# Tuning a minibinder against a MinD/ParA family protein

The target, a MinD/ParA family ATP-binding protein from Micromonospora: MVALSSADGGVGRSTLTAALGGVLALASPAPIVAMDATGRAWGGLGHRVARGNSASTWDAAAAEERLADPLVAEGLMQQGPTGLRVLVGESKMTAQRRPTTWPETFGVIGHLRSVYAMALLDLPAADNTPTWRALGWSTVPVLVTRATVDALQHTMRLLAHLRAAGLDQVAESAVVVVMTTTHSTAREVRAVEHLARKAATHLVRVPFDPVLARPDPLDPRSLSKATRTALTEVASIVVEHCPADPGPSHEGAPVA

The starting binder, 88 residues long: MTKEEHLEENRKAMKKYVKDPSHIEKAISDLEEDLKEIPAENKIRIMFRFIRRALEGSGLNPKERKELKLEIYWVFFQFFGDLFADQR

Folding the sequences together gives this model.
């Protein structure tokens, strides 16, 4: 399981979830899923796949134990061009349909782990205990940041806070992914990025790519060579460190 | 991506850095054959570890090793689903 979070909002976390999941799906003989785990009506993951049906995390939560049946789970997924399954977030906020609560989200995660070879979780910003708990389930947590002084500093503070909270394994296992929004990087940003590289076990910079910047369905094969190289580096860290069998850290997942 | 296509892409990448990649190519091809009976997620990990170690012994500098490694890994990421699909 790969949990993706961030110190800040608006850093490209959903975009990276779709891009990384798309690369991993190319290499996976069994289906893998990326899930909107934000609990919000405006999650970005659903913009990165063409919708083939109206299903969402709401429908997955409503299925309860039936979600562990592969036929039921597959009926709720969108499919990306590399075969990545995507469970999109619920955009409605009504009495009849709404974004999932944390217990509902954890229940869905628990069932999907029994169906898919890998689950990528697009989590909200890591400023709350349930998100930190979800990061603790990941063998290779991914912390997404932006190539700015403030975002890089916030990411270093998040790593320090995780260590202080007894989540040292999360901080030491994490891959910090630096998203860029321009072709050039200011001198002061490069200096702070250098410090972040010392603070993180793994740090990978994703260069600016206009395909990543657009809110369109995403095929990682259409990305530039430089962007695919960066995603390949992240994916290789995931594959080398993610066990084939469920690790002991996965046993704490909620049961639906 | 077919077996022939993946081998050719790997050869092109290696020729940027080494004069004669034939020994590395053969070693990769032999390892792929030996891995056919192993679960796919373990194959990918074993293959990437082998490639990393072979490049460490190659005489390339650290920057060249990283660049070549990631080019080869990208080819394998596009290939692994096809390479191992017949083992079910």
């Amino acid at each position: 399981m790969v949990a993706l979070s961030s110190a800040d909002g608006g850093v490209g976390r959903s975009t990276l979830t779709a891009a990384l999941g798309g690369v991993l799906a190319l290499a996976s003989p069994a289906p893998i899923v990326a899930m909107d785990a934000t609990g919000r009506a405006w999650g970005g993951l659903g913009h990165r796949v063409a919708r083939g049906n109206s299903a969402s995390t709401w429908d997955a939560a409503a299925a309860e134990e039936r979600l562990a049946d592969p036929l039921v789970a597959e009926g709720l997924m969108q499919q990306g061009p590399t075969g990545l399954r995507v469970l999109v977030g619920e955009s409605k906020m009504t009495a009849q349909r709404r974004p999932t609560t944390w217990p509902e989200t954890f229940g869905v995660i628990g069932h999907l782990r029994s169906v898919y070879a890998m689950a990528l979780l697009d989590l909200p910003a890591a400023d709350n205990t349930p998100t930190w708990r979800a990061l603790g389930w990941s063998t290779v947590p991914v912390l997404v940041t932006r190539a700015t002084v403030d975002a890089l500093q916030h990411t270093m503070r998040l790593l320090a806070h995780l260590r202080a909270a007894g989540l040292d394994q999360v901080a030491e296992s994490a891959v910090v992914v630096v998203m860029t929004t321009t072709h050039s990087t200011a001198r002061e940003v490069r200096a702070v990025e250098h410090l972040a590289r010392k603070a993180a076990t793994h740090l990978v910079r994703v260069p600016f790519d206009p395909v990543l910047a657009r809110p369109d369905p995403l095929d990682p094969r259409s990305l530039s060579k430089a962007t695919r190289t960066a995603l390949t580096e992240v994916a290789s860290i995931v594959v080398e460190h993610c066990p084939a069998d469920p690790g002991p850290s996965h046993e704490g997942a909620p049961v639906a | 991506m077919t077996k022939e296509e993946h081998l050719e892409e790997n050869r092109k990448a290696m020729k940027k850095y080494v004069k004669d990649p034939s020994h590395i190519e053969k070693a990769i091809s032999d390892l792929e054959e030996d891995l056919k009976e192993i679960p796919a997620e373990n194959k990918i990990r074993i293959m990437f570890r082998f490639i990393r170690r072979a490049l460490e012994g190659s005489g390339l500098n650290p920057k060249e090793r990283k660049e070549l490694k990631l080019e080869i890994y990208w080819v394998f990421f596009q290939f692994f689903g096809d390479l191992f699909a017949d083992q079910r």

The site lies mainly on two helical stretches of the target. One carries V23, L26 and A27 and leads into a loop at P29. The other offers nonpolar surface at T232, A235 and V239, bordered by the charges of K225, R228, E233 and E240. The binder meets them chiefly with helices 3 and 4.

All structures and outcomes here are computed predictions, and none has been tested experimentally. Each variant is built from and compared with the parent, the best design up to that point.

## Helix 3 and the target around V239

Q: What happens when the binder takes I44V and F48Y?

A: The variant comes out behind in the prediction. In the parent, I44 rests on target A27 and V239, and F48 on target S236 and V239. Valine shortens one side chain and tyrosine adds a polar hydroxyl to the other, either of which might disturb this packing. The variant has no reliable pose to show which.

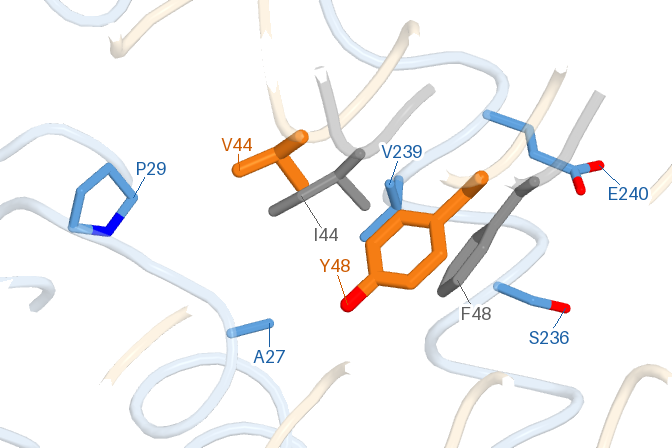
I44V and F48Y near target A27, S236 and V239, with old side chains in gray, new ones in orange and target residues in blue. In every panel, a dashed line is a polar contact in that particular model; the text goes by what most predictions agree on, which may be fewer bonds.

Q: How does I44Y fare together with S58D?

A: The modelled interface improves greatly, and this variant becomes the parent. Y44 keeps isoleucine's contact with target V239 and reaches target D245 in place of A27. The binder shifts: its R52 trades a salt bridge with target E240 for one with E251 in the target's C-terminal tail, while binder K69 takes over E240. The longer ring may encourage this arrangement. Loop position 58 makes no lasting target contact before or after, but its contribution cannot be separated out.

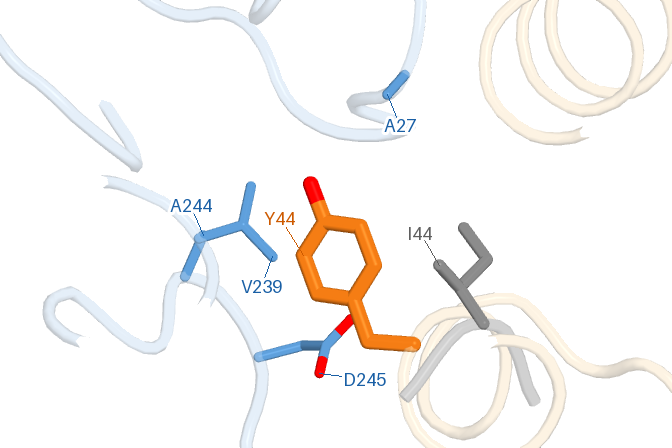
I44Y near target A27, V239 and D245, with the old binder laid onto the new pose.

Q: What follows from R45Y and R65Y?

A: A large predicted loss follows, with no dependable placement of the binder. R45 lies against target E251 in the parent, while R65, on helix 4, only grazes target V255 and A256. Removing two positive charges plausibly makes the binder a poorer match for this acidic region.

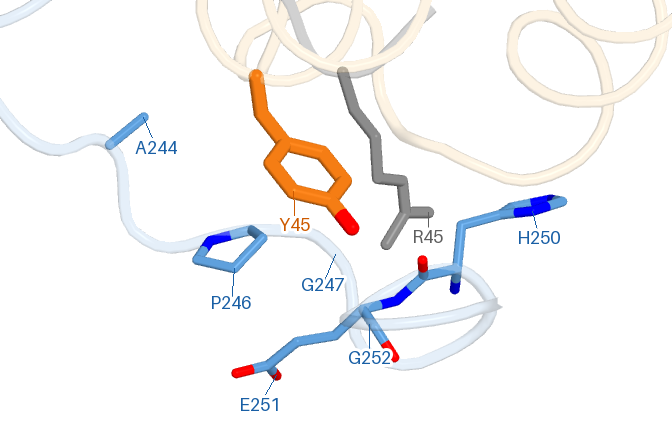
R45Y beside target H250, E251 and G252.

Q: Where do Y44M and R88L leave the design?

A: It comes out far behind in the prediction. M44 touches target A27 and V239, giving up tyrosine's contact with D245. At the binder's C-terminus, R88 donates a hydrogen bond to the backbone of target A25, whereas L88 can only lean on target P29. The pose shifts, and binder R52 returns from target E251 to E240. Either swap could be responsible.

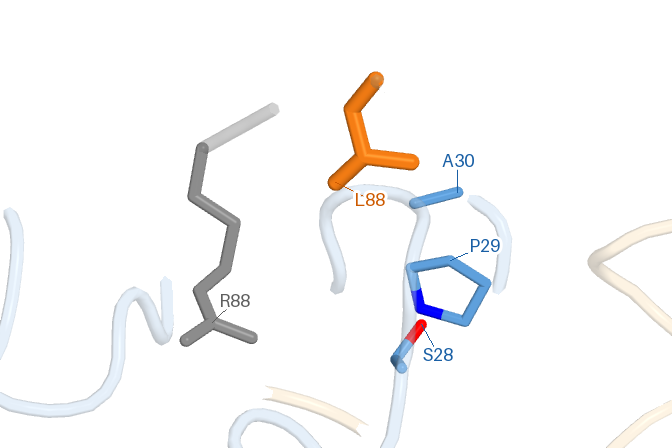
R88L near target S28, P29 and A30, with the old binder laid onto the new pose.

## The target's P29 loop

Q: What is the effect of A13V with F84W?

A: The result is a predicted gain, and both swaps are carried forward. F84, late in helix 4, touches target P29, and the broader W84 covers S28 as well, although binder K43 loses its own contact with P29. Aromatic rings sit well against proline, so the extra coverage is a reasonable explanation. Position 13, in helix 1, has no regular target contact with either residue, but could help indirectly.

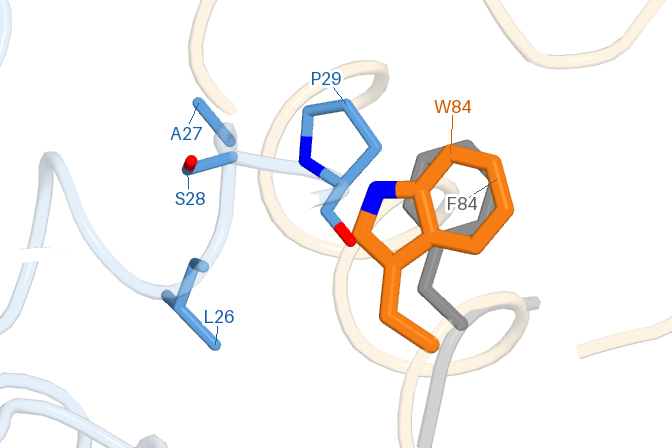
F84W beside target S28 and P29.

Q: How do A40E and K43H compare with the parent?

A: They come out ahead in the prediction and form the new parent. Neither position holds a steady contact beforehand, and E40, in a loop, still has none. H43, on helix 3, lies against target P29 and hydrogen-bonds to the backbone of target A27, a bond that binder Y44 gives up. Binder W74 also gains contact with target V23 and R221. Histidine's compact polar ring seems suited to this spot, though it is not tested alone.

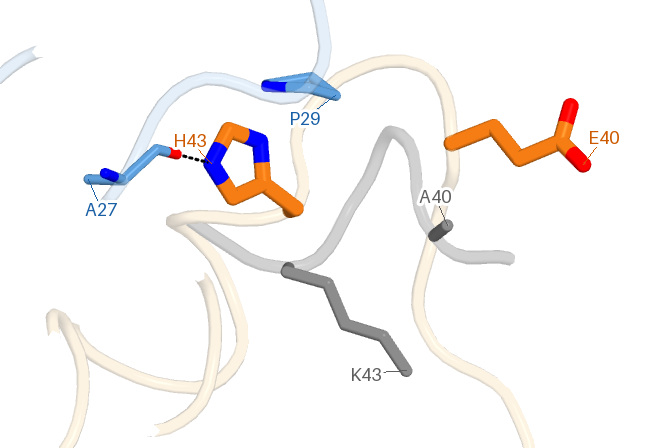
K43H and A40E near target A27 and P29.

## Helix 4 and its neighbours

Q: What do M47K and F77L do?

A: The modelled interface deteriorates sharply, and no trustworthy pose remains. Binder F77 normally sits among target V23, A27, T232 and A235, bridging both helical stretches, and leucine may be too small for that job. M47 only brushes target V239, but lysine there could bring a charge too close to nonpolar surface.

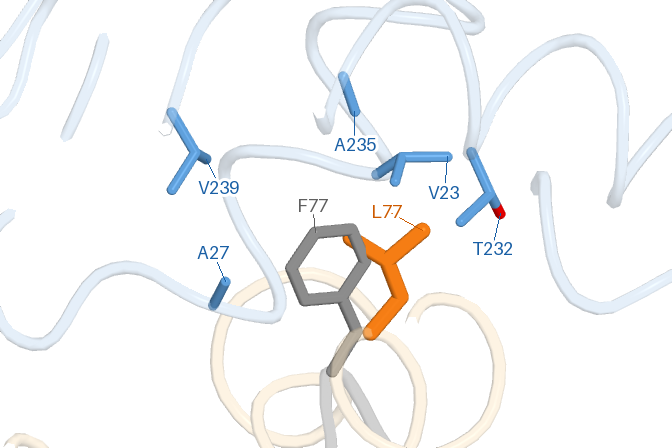
F77L among target V23, A27, T232 and A235, with the variant laid onto the earlier design's pose.

Q: What about K69Q and L70F?

A: This pair brings a large predicted loss. In the parent, K69 forms a salt bridge with target E240, and L70 fits against target T229, T232 and E233. Glutamine cannot supply the charge, and phenylalanine may crowd the leucine's space. The binder's placement becomes too uncertain to check either idea.

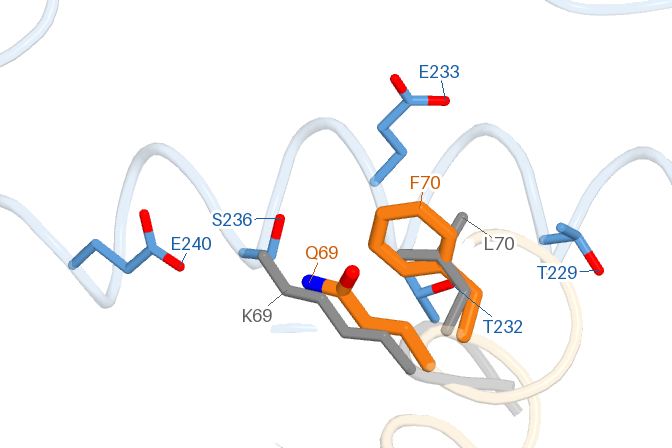
L70F and K69Q near target T229, T232, E233 and E240.

Q: How does the design respond to K16E and F80P?

A: It falls behind in the prediction. Binder K16 sits near the like charge of target K225, and E16 removes that mismatch but hardly reaches the lysine. F80 rests on target A27, whereas P80 makes no steady contact. The pose shifts, and binder H43 loses its hold on target A27 and P29. A proline disrupting helix 4 is the likelier cause, and could mask any benefit from E16.

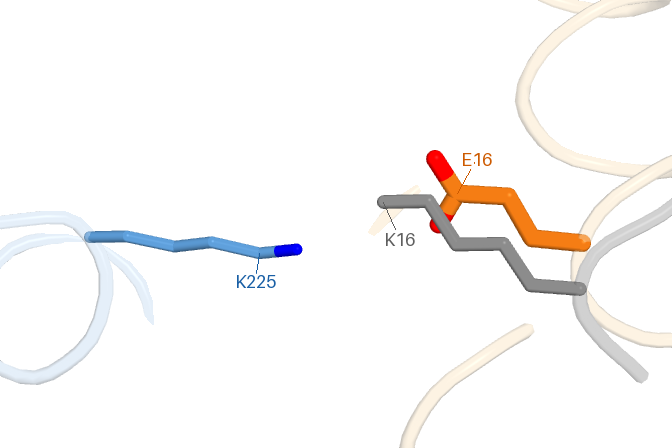
K16E near target K225.

Q: What does E71D do by itself?

A: The prediction is essentially unchanged, so the parent stays. E71 forms a salt bridge with target K225 in the starting design, but in this parent it scarcely touches that residue, and neither does D71. Shortening a side chain so little engaged apparently costs little. New contacts from binder Y44 and F48 to the target's tail bring no net gain.

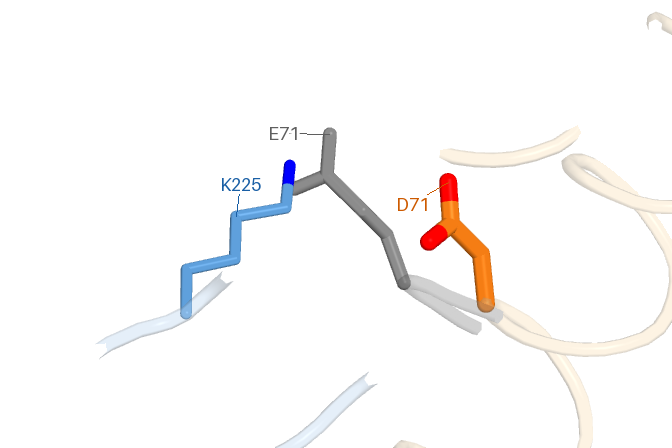
E71D near target K225.

## The two flanks of target A27

Q: What comes of Y44S and Q87M?

A: The variant is about level with the parent in the prediction and is not kept. S44 gives up tyrosine's packing on target A27 and V239 but makes a backbone hydrogen bond with target D245. Q87 only skims target P29, and M87 has no steady contact. Binder W84 gains a hydrogen bond to the backbone of target L26, while binder R88 loses one to target T82. These exchanges may cancel, and they suggest that this parent can manage without a ring at 44.

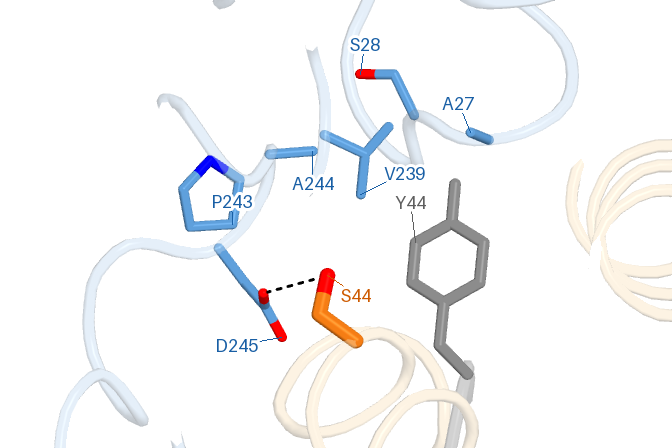
Y44S near target A27, V239 and D245.

Q: And Y44D alone?

A: The modelled interface deteriorates. D44 leaves target A27 and V239 and makes only glancing contact with P243 and A244. Binder R88 again loses target T82 and sits near the like charge of target R85. Since the serine variant tolerates similar losses, the likelier problem is a negative charge near target E240 and D245.

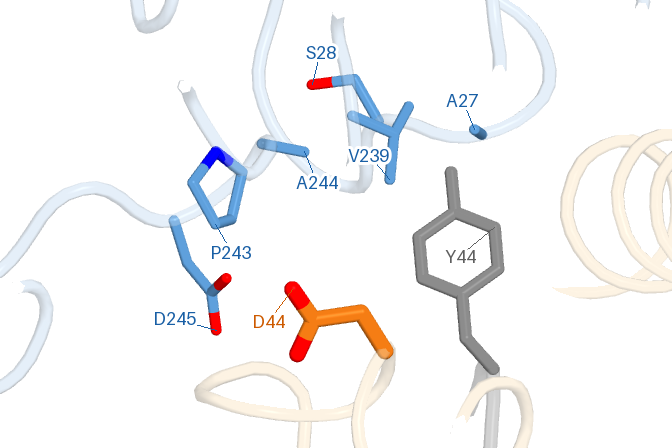
Y44D near target A27, V239, P243 and A244.

Q: How do Y73W and F77L fare together?

A: They come out far behind in the prediction. W73 still lies on target T232 and S236 and adds V239, but loses the hydrogen bond that tyrosine makes to target E240. L77 only grazes the patch that phenylalanine fills, and binder W74 loses target V23 and L26. Both variants containing F77L suffer large predicted losses, which points to that swap without isolating it.

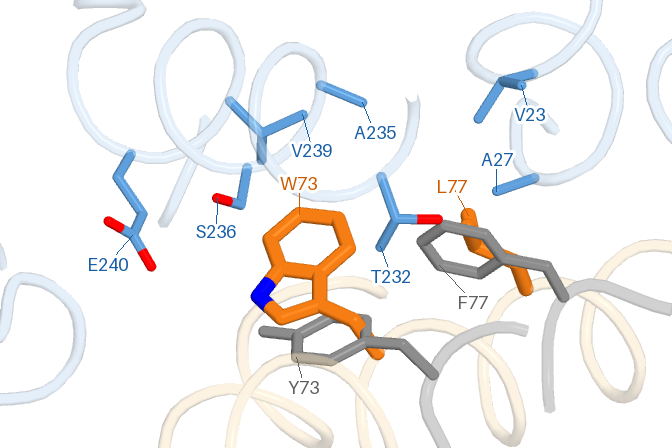
Y73W and F77L near target V23, A27, T232, S236 and E240.

Q: What results from R88K?

A: The modelled interface improves, and the swap is kept. R88 rests on target T82 and hydrogen-bonds to its backbone. K88 instead bonds to the backbones of target A25, L26 and S28, and binder E40 gains contact with target P29. Lysine's compact ammonium group probably suits the carbonyls clustered where this target helix ends.

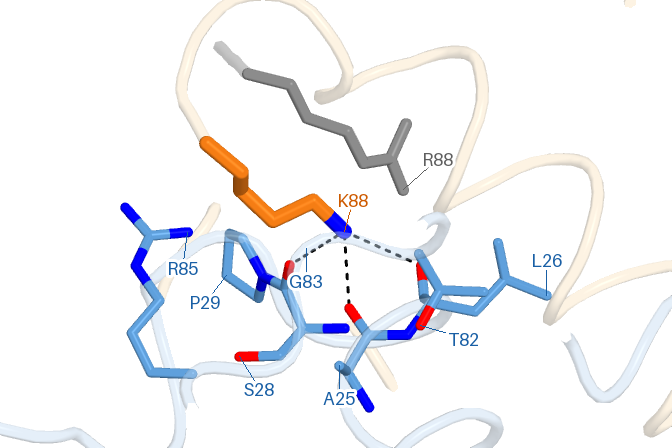
R88K near target A25, L26, S28 and T82.

## What this target wants

The best design carries A13V, A40E, K43H, I44Y, S58D, F84W and R88K. It comes out far ahead of the start in the prediction, with a confidently modelled interface.

Its sequence: MTKEEHLEENRKVMKKYVKDPSHIEKAISDLEEDLKEIPEENHYRIMFRFIRRALEGDGLNPKERKELKLEIYWVFFQFFGDLWADQK

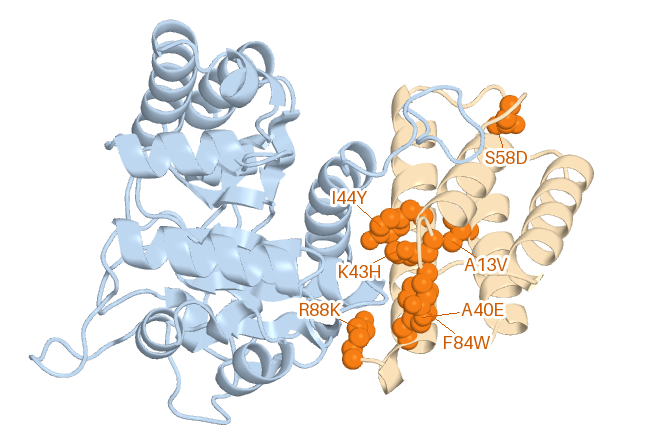
The final complex, with the target in pale blue, the binder in pale orange and side chains that differ from the start as orange spheres.

The predictions favor keeping the core of binder helix 4: L70 against target T229 and T232, Y73 hydrogen-bonded to target E240, W74 on target V23 and L26, and the rings of F77 and F80 at target A27. Around target P29 they favor binder H43 and W84, with K88 donating hydrogen bonds to the nearby backbone.

On the acidic side, they favor positive binder residues: K66 for target E233, K69 for target E240, and R45, R49 and R52 along the target's tail. Binder Y44 and F48 cover target V239, though position 44 also appears to accept serine, and position 71 accepts either acid.

The predictions argue against aspartate at binder position 44. Less certainly, because those swaps come in pairs, they also discourage shrinking F77, enlarging L70, placing proline at 80, or removing the positive charges that face the target's glutamates.